# Fitting a minibinder to a HicB family protein

The surface in question belongs to a HicB family protein from Selenomonadaceae. It runs from a set of strands and a neighboring loop across a helix of mixed hydrophobic and charged residues, and on to a helical stretch near the C-terminus. A 66-residue minibinder covers it with three helices.

Target sequence: MTTKLMYPAVFHSEINGGYSVDFPDLLGCVTEGDTLSEAIDMAEDALGIYLYSLKKDRETYPEPSNPTDIKAEGRFFVVLIEYDEMAYVRMK

Starting binder: GLLAELREASERGATDEIREIFRKYLSKDLKIIDRRYPGDPELRDESRARAVSAYAKLQELFLENN

Predicted starting complex, target first:
Amino acid sequence: MTTKLMYPAVFHSEINGGYSVDFPDLLGCVTEGDTLSEAIDMAEDALGIYLYSLKKDRETYPEPSNPTDIKAEGRFFVVLIEYDEMAYVRMK
Amino acid sequence: GLLAELREASERGATDEIREIFRKYLSKDLKIIDRRYPGDPELRDESRARAVSAYAKLQELFLENN
Repeated sequence: MTTKLMYPAVFHSEINGGYSVDFPDLLGCVTEGDTLSEAIDMAEDALGIYLYSLKKDRETYPEPSNPTDIKAEGRFFVVLIEYDEMAYVRMK
Repeated sequence: GLLAELREASERGATDEIREIFRKYLSKDLKIIDRRYPGDPELRDESRARAVSAYAKLQELFLENN
């Protein structure tokens, strides 16, 4: 029973003050933002697009990694991003 | 963000705008992917293919009026 689905996202601080984001469990699920709040919003969009595509292809979702096990180079931190399926399936 | 732009264009029935929004965001994502995997072309190519497929599926949803 899984009422909330969350994936860890790795945020890398950029020299210009923005953030580059990738999801270690989701190959090709990436984004970026100029501020932390924008990067989080963009990460939610990226996650939603990716998982929606898997659902359409009838693929199973990868198991989310434990955020404490994530390793990355440089200055990074992990944010748990929630999947909001309703945002992508609601069309008239 | 992406959803906000898509919602606004969809409310106006602006099909060409919707296609432009997807092209813009897909192009941005592909550039990020290319930077993310510089030494692993197989991983990069698979990442790019998944991004293209994901945006195509979402574009199909927004261009349907059902």

Every structure and outcome here is computed, and none comes from a binding measurement. Mutations are always in the binder, and each mutant is compared with the parent sequence, meaning the best design up to that point.

1. Binder I32 lies against target V30, T31 and E32, and binder L61 against target Y52. Would I32V with L61K be a gain or a loss for binding? Neither is predicted, so the parent sequence stays. Valine keeps the same strand contacts, while lysine still meets Y52 and also reaches target M91, hydrogen bonding to its backbone. The loss of a salt bridge between binder R50 and target E59 may offset that addition.

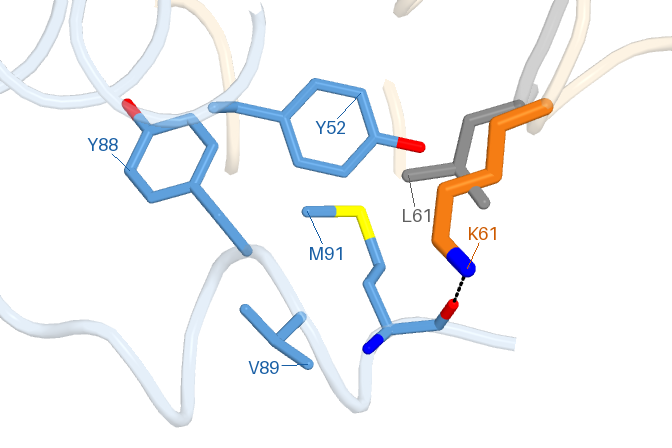
L61K beside target Y52 and M91, with the old side chain in gray, the new one in orange and target residues in blue. Throughout, dashed lines are the polar contacts of just the one model drawn; some don't hold up in repeat predictions, and the text doesn't count them.

2. Binder F62 rests on target M91. What impact does F62W have on binding strength? Predicted strength is about the same, and the mutation is dropped. The binder shifts its pose and the tryptophan meets target R90 instead, so the larger ring seems only to trade one contact for another.

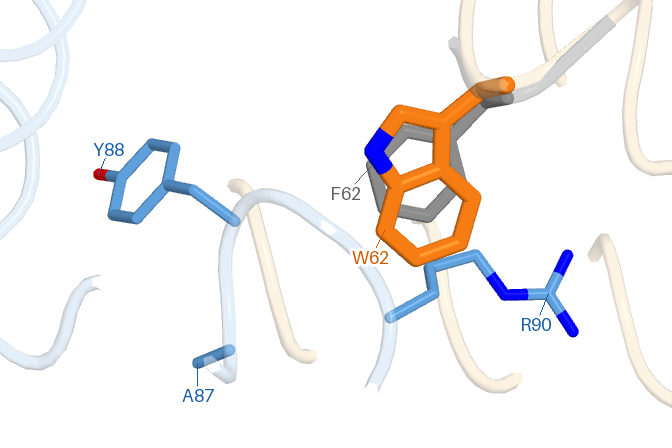
F62W near target A87, Y88 and R90, with the old binder laid onto the new pose.

3. Binder I32 covers target V30, T31 and E32, while binder L58 nestles among target I49, Y52 and Y88. Does I32E with L58W weaken or strengthen binding? It greatly weakens predicted binding, and both mutations are discarded. No reliable pose emerges. Glutamate may be repelled by target E32, and tryptophan may be too bulky for its niche, but the two effects cannot be separated.

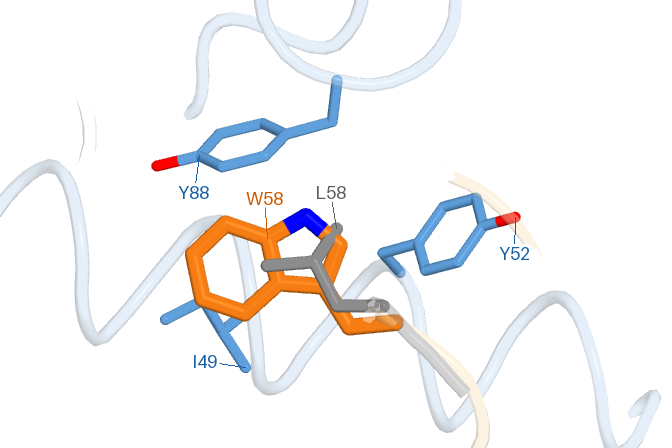
L58W among target I49, Y52 and Y88, with the mutant laid onto the earlier design's pose.

4. Binder L3 touches target D45 and Y88, while binder A54 only grazes target I49, Y50 and S53. Is L3F with A54H predicted to improve on the parent sequence? No, it is roughly equal and is not kept. Phenylalanine reaches target I49, Y88 and M91, and histidine hydrogen bonds to target Y50 and S53. Binder L2, Y25 and L43 lose contacts, however, which may cancel the benefit.

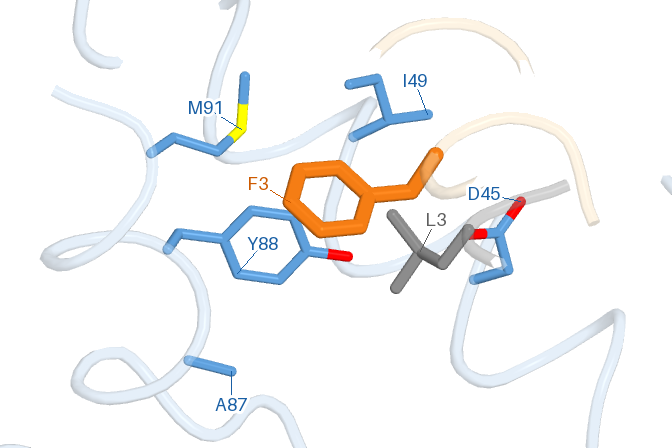
L3F with target D45, I49, Y88 and M91.

5. Binder R36 forms a salt bridge with target D22, and binder R50 forms one with target E59 while leaning on target Y50. Would R36H with R50M be a gain or a loss? Neither, by prediction, and the parent sequence stands. Histidine touches target D22 and V30, and methionine stays on Y50. Both salt bridges vanish, suggesting that they contribute little, as is common for charge pairs exposed to water.

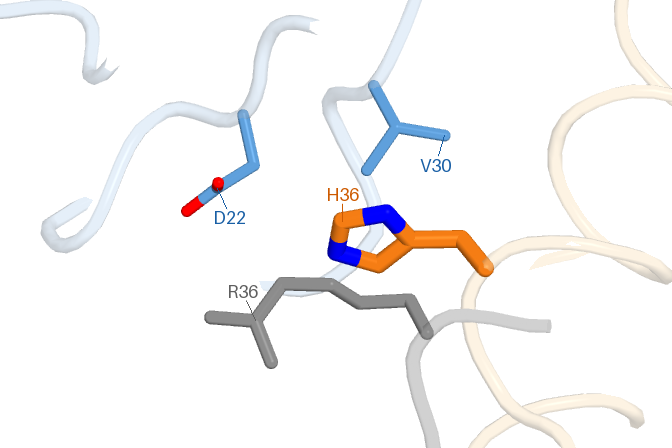
R36H next to target D22 and V30.

6. Binder L61 sits against target Y52. How does L61Y affect binding strength? Computed strength is essentially unaffected, so leucine stays. Tyrosine meets the same target residue, and its ring and hydroxyl apparently find nothing more to use.

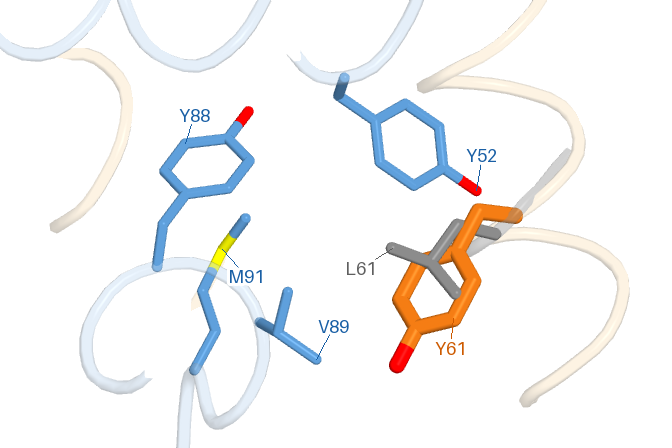
L61Y alongside target Y52, Y88 and M91.

7. Binder R7 has no steady contact with the target, and binder L58 touches target I49, Y52 and Y88. Does R7F with L58M weaken or strengthen binding? It strengthens predicted binding, and this mutant becomes the parent sequence. Phenylalanine settles on target M91, while methionine keeps the leucine's partners. The added hydrophobic contact could be responsible, as could a better fit from the flexible methionine.

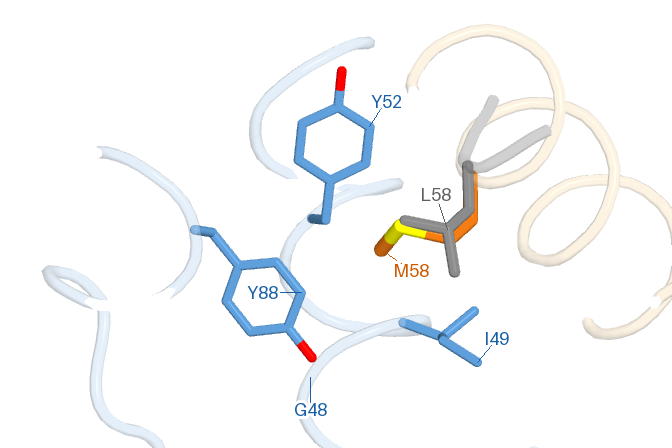
L58M among target I49, Y52 and Y88.

8. Binder I32 lies along target V30, T31 and E32, and binder M58 meets target I49, Y52 and Y88. Is I32H with M58L expected to be an improvement? No, it is a large step backward and is discarded. The binder can no longer be placed with confidence. Since M58L merely restores the starting residue, suspicion falls on histidine, whose polar ring probably suits the strand poorly.

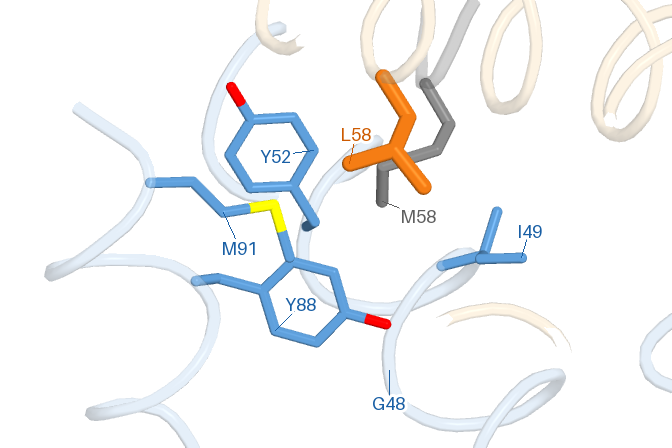
M58L with target I49, Y52, Y88 and M91.

9. Binder S47 touches target L27, and binder L61 now spans target Y52 and M91. Would S47A with L61D be a gain or a loss? A predicted loss, so neither is kept. Alanine still touches L27. Aspartate hydrogen bonds to Y52 and pairs with target K56, but both it and binder F7 lose hold of M91. The new polar bonds may not repay the lost hydrophobic cover, though S47A could share the blame.

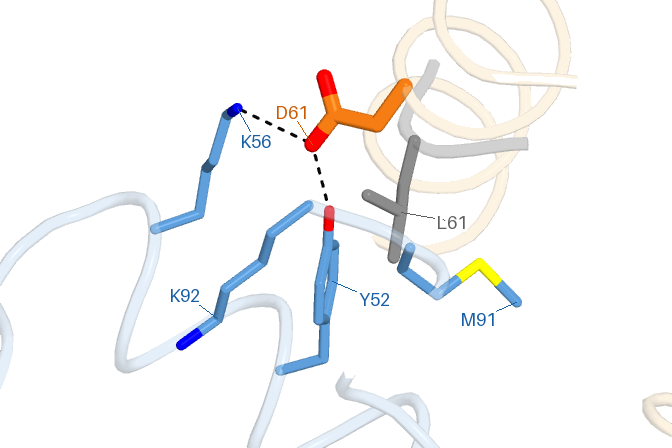
L61D near target Y52, K56 and M91.

10. Binder R50 makes a salt bridge with target E59. What does R50K do to binding strength? Modelled strength hardly changes, and arginine remains. Lysine only brushes target L27, Y50 and E59, another sign that this salt bridge is dispensable.

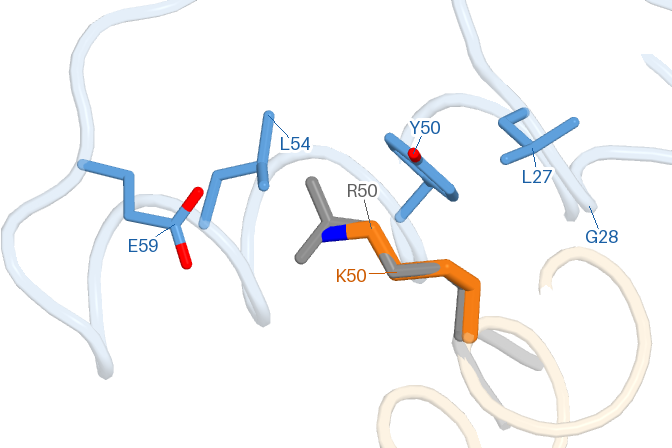
R50K with target L27, Y50 and E59.

11. Binder F7 rests on target M91, and binder I32 on target V30, T31 and E32. Does F7I with I32L weaken or strengthen binding? Neither, as predicted binding holds steady, and the parent sequence is retained. Leucine preserves the strand contacts, as valine did, so that site seems to accept various aliphatic side chains. Isoleucine at position 7 makes no lasting contact, which hints that the ring there is not essential.

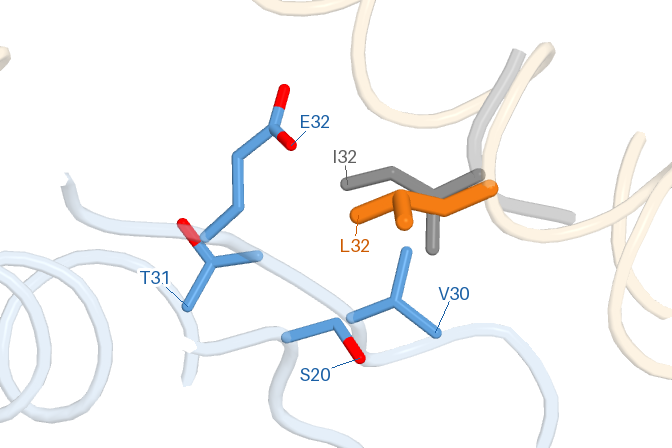
I32L against target V30, T31 and E32.

12. Binder A51 just reaches target G28. Is A51N predicted to beat the parent sequence? No, the two are about level, and alanine stays. Asparagine hydrogen bonds to the backbone of G28, but that bond may only replace those both groups would otherwise make with water.

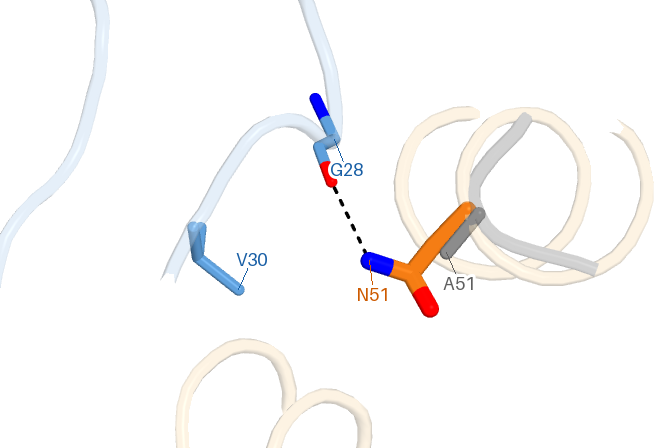
A51N beside target G28 and V30.

13. Binder E11 has no consistent partner on the target, and binder Y25 lies on target M42. Would E11D with Y25Q be a gain or a loss? A predicted gain, and both mutations enter the parent sequence. Aspartate forms a salt bridge with target R90, while glutamine only skims target T31 and M42. Binder G1, L3 and F7 pick up contacts with target D41, I49 and R90, respectively. The binder's first helix may be better seated, though neither mutation can take the credit alone.

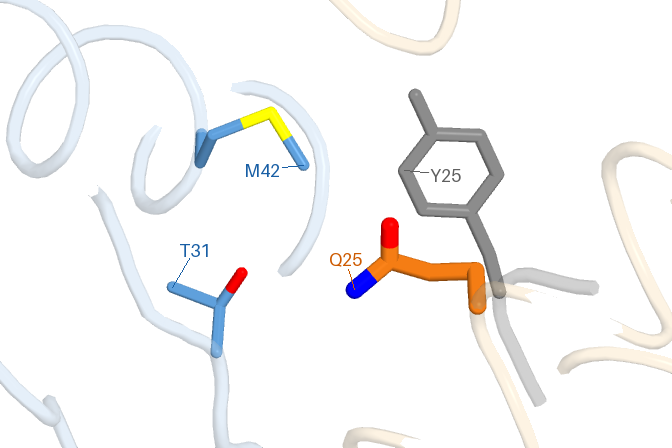
Y25Q near target T31 and M42.

14. Binder L3 contacts target D45, I49 and Y88, with a backbone hydrogen bond to D45, and binder R50 engages target Y50 and E59. What is the impact of L3Y with R50I? Predicted binding strength decreases, and the pair is dropped. Tyrosine hydrogen bonds to Y88 and the backbone of I49 but loses the bond to D45, while isoleucine lies on target L27 and Y50. Position 50 has tolerated other changes, so the cost of accommodating the tyrosine hydroxyl is a plausible, unproven cause.

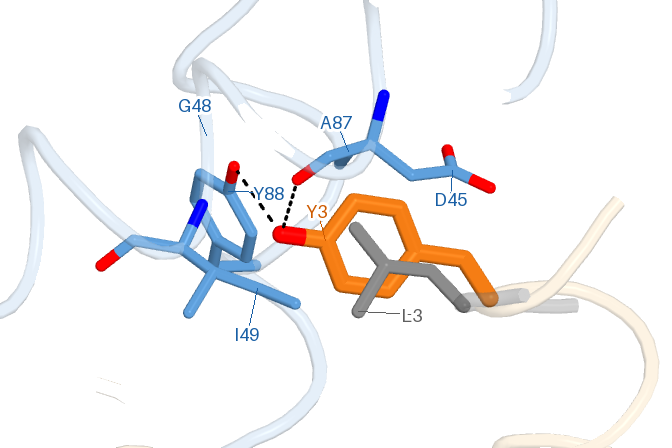
L3Y among target D45, I49 and Y88.

15. Binder L3 again starts against target D45, I49 and Y88, while binder R35 has only a glancing contact with target E14 and S20. Does L3Y with R35T weaken or strengthen binding? It weakens computed binding, so the parent sequence holds. Tyrosine keeps the backbone bond to D45 this time but trades Y88 for target A87, and threonine has no stable contact. L3Y is common to both setbacks, making it the likelier culprit, although it is not isolated in either.

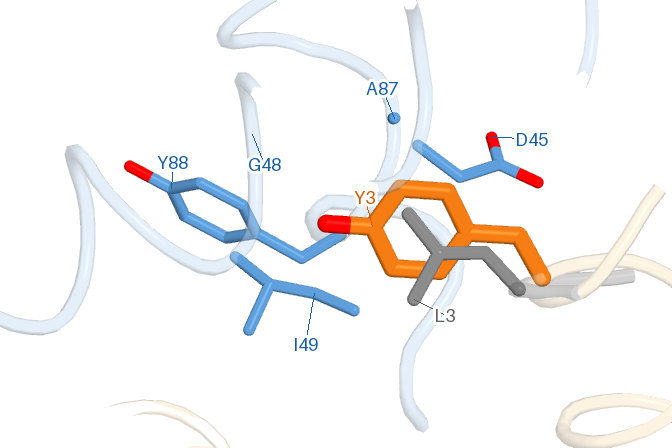
L3Y with target D45, I49, A87 and Y88.

16. Binder I33 covers target G28 and V30. Is I33L expected to improve on the parent sequence? No, it is roughly equal, and isoleucine stays. Leucine covers the same residues. Binder F7 and D11 both let go of target R90 at no evident cost, which cautions against giving those contacts much weight.

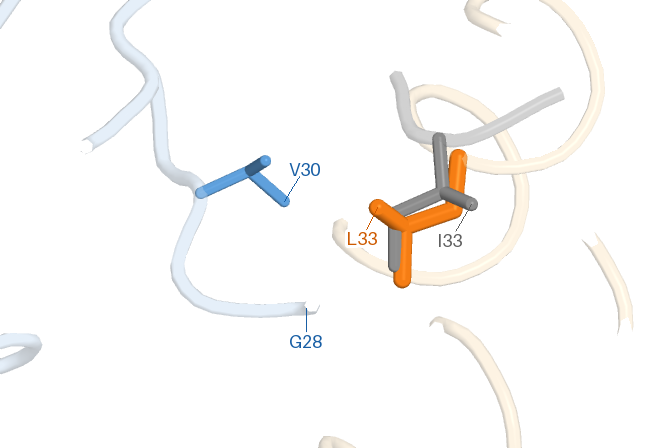
I33L against target G28 and V30.

17. Binder L3 sits among target D45, I49 and Y88. Would L3F alone be a gain or a loss? A predicted gain, and it is carried forward. Phenylalanine keeps those contacts and the backbone bond to D45 while adding target A87, probably filling the site more fully with no hydroxyl to satisfy. Its lack of benefit in mutant 4 may reflect the accompanying A54H or the different parent sequence.

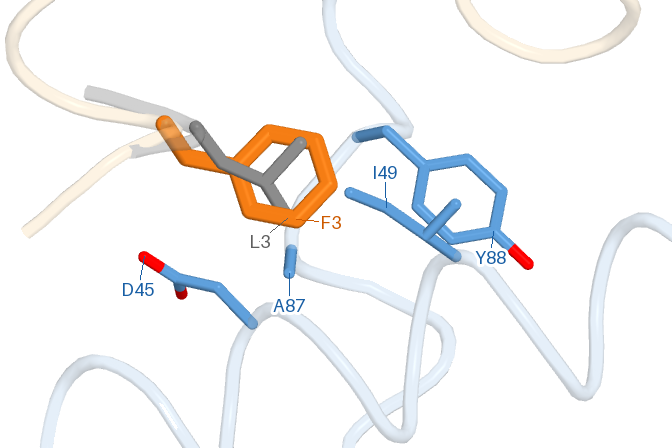
L3F among target D45, I49, A87 and Y88.

Mutant 17 is the best design overall, carrying L3F, R7F, E11D, Y25Q and L58M. It is predicted to bind far better than the starting binder, and its interface is modelled with confidence.

Final binder: GLFAELFEASDRGATDEIREIFRKQLSKDLKIIDRRYPGDPELRDESRARAVSAYAKMQELFLENN

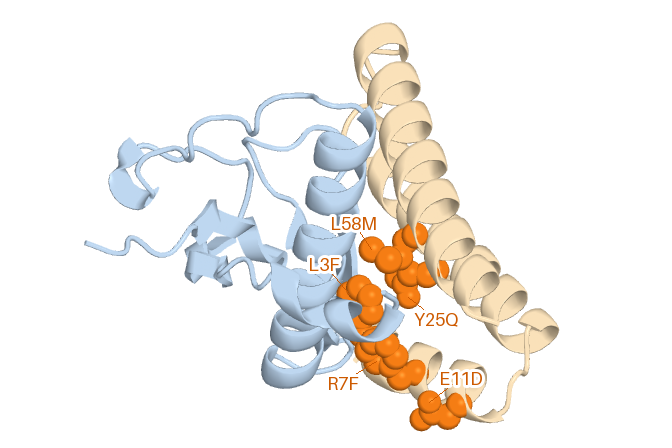
The final complex, with the target in pale blue, the binder in pale orange and the side chains that differ from the start as orange spheres.

So what does this target want? The predictions favor hydrophobic cover in two places. The first is the helical patch of target I49, Y52, A87, Y88 and M91. It is best served by phenylalanine at binder position 3, with methionine at 58 and nonpolar residues at 7, 61 and 62 alongside. The second is the strand around target V30, where binder position 32 accepts isoleucine, valine or leucine, and 33 accepts isoleucine or leucine. Binder F7 with M58, and D11 with Q25, are favored as pairs, with their individual shares unresolved.

The salt bridges from binder positions 36 and 50 appear replaceable, and extra hydrogen bonds do not reliably help. The predictions argue most strongly against glutamate or histidine at binder position 32, and also cast doubt on tyrosine at 3, tryptophan at 58 and aspartate at 61, though each of these warnings comes from mutants that carry a second mutation.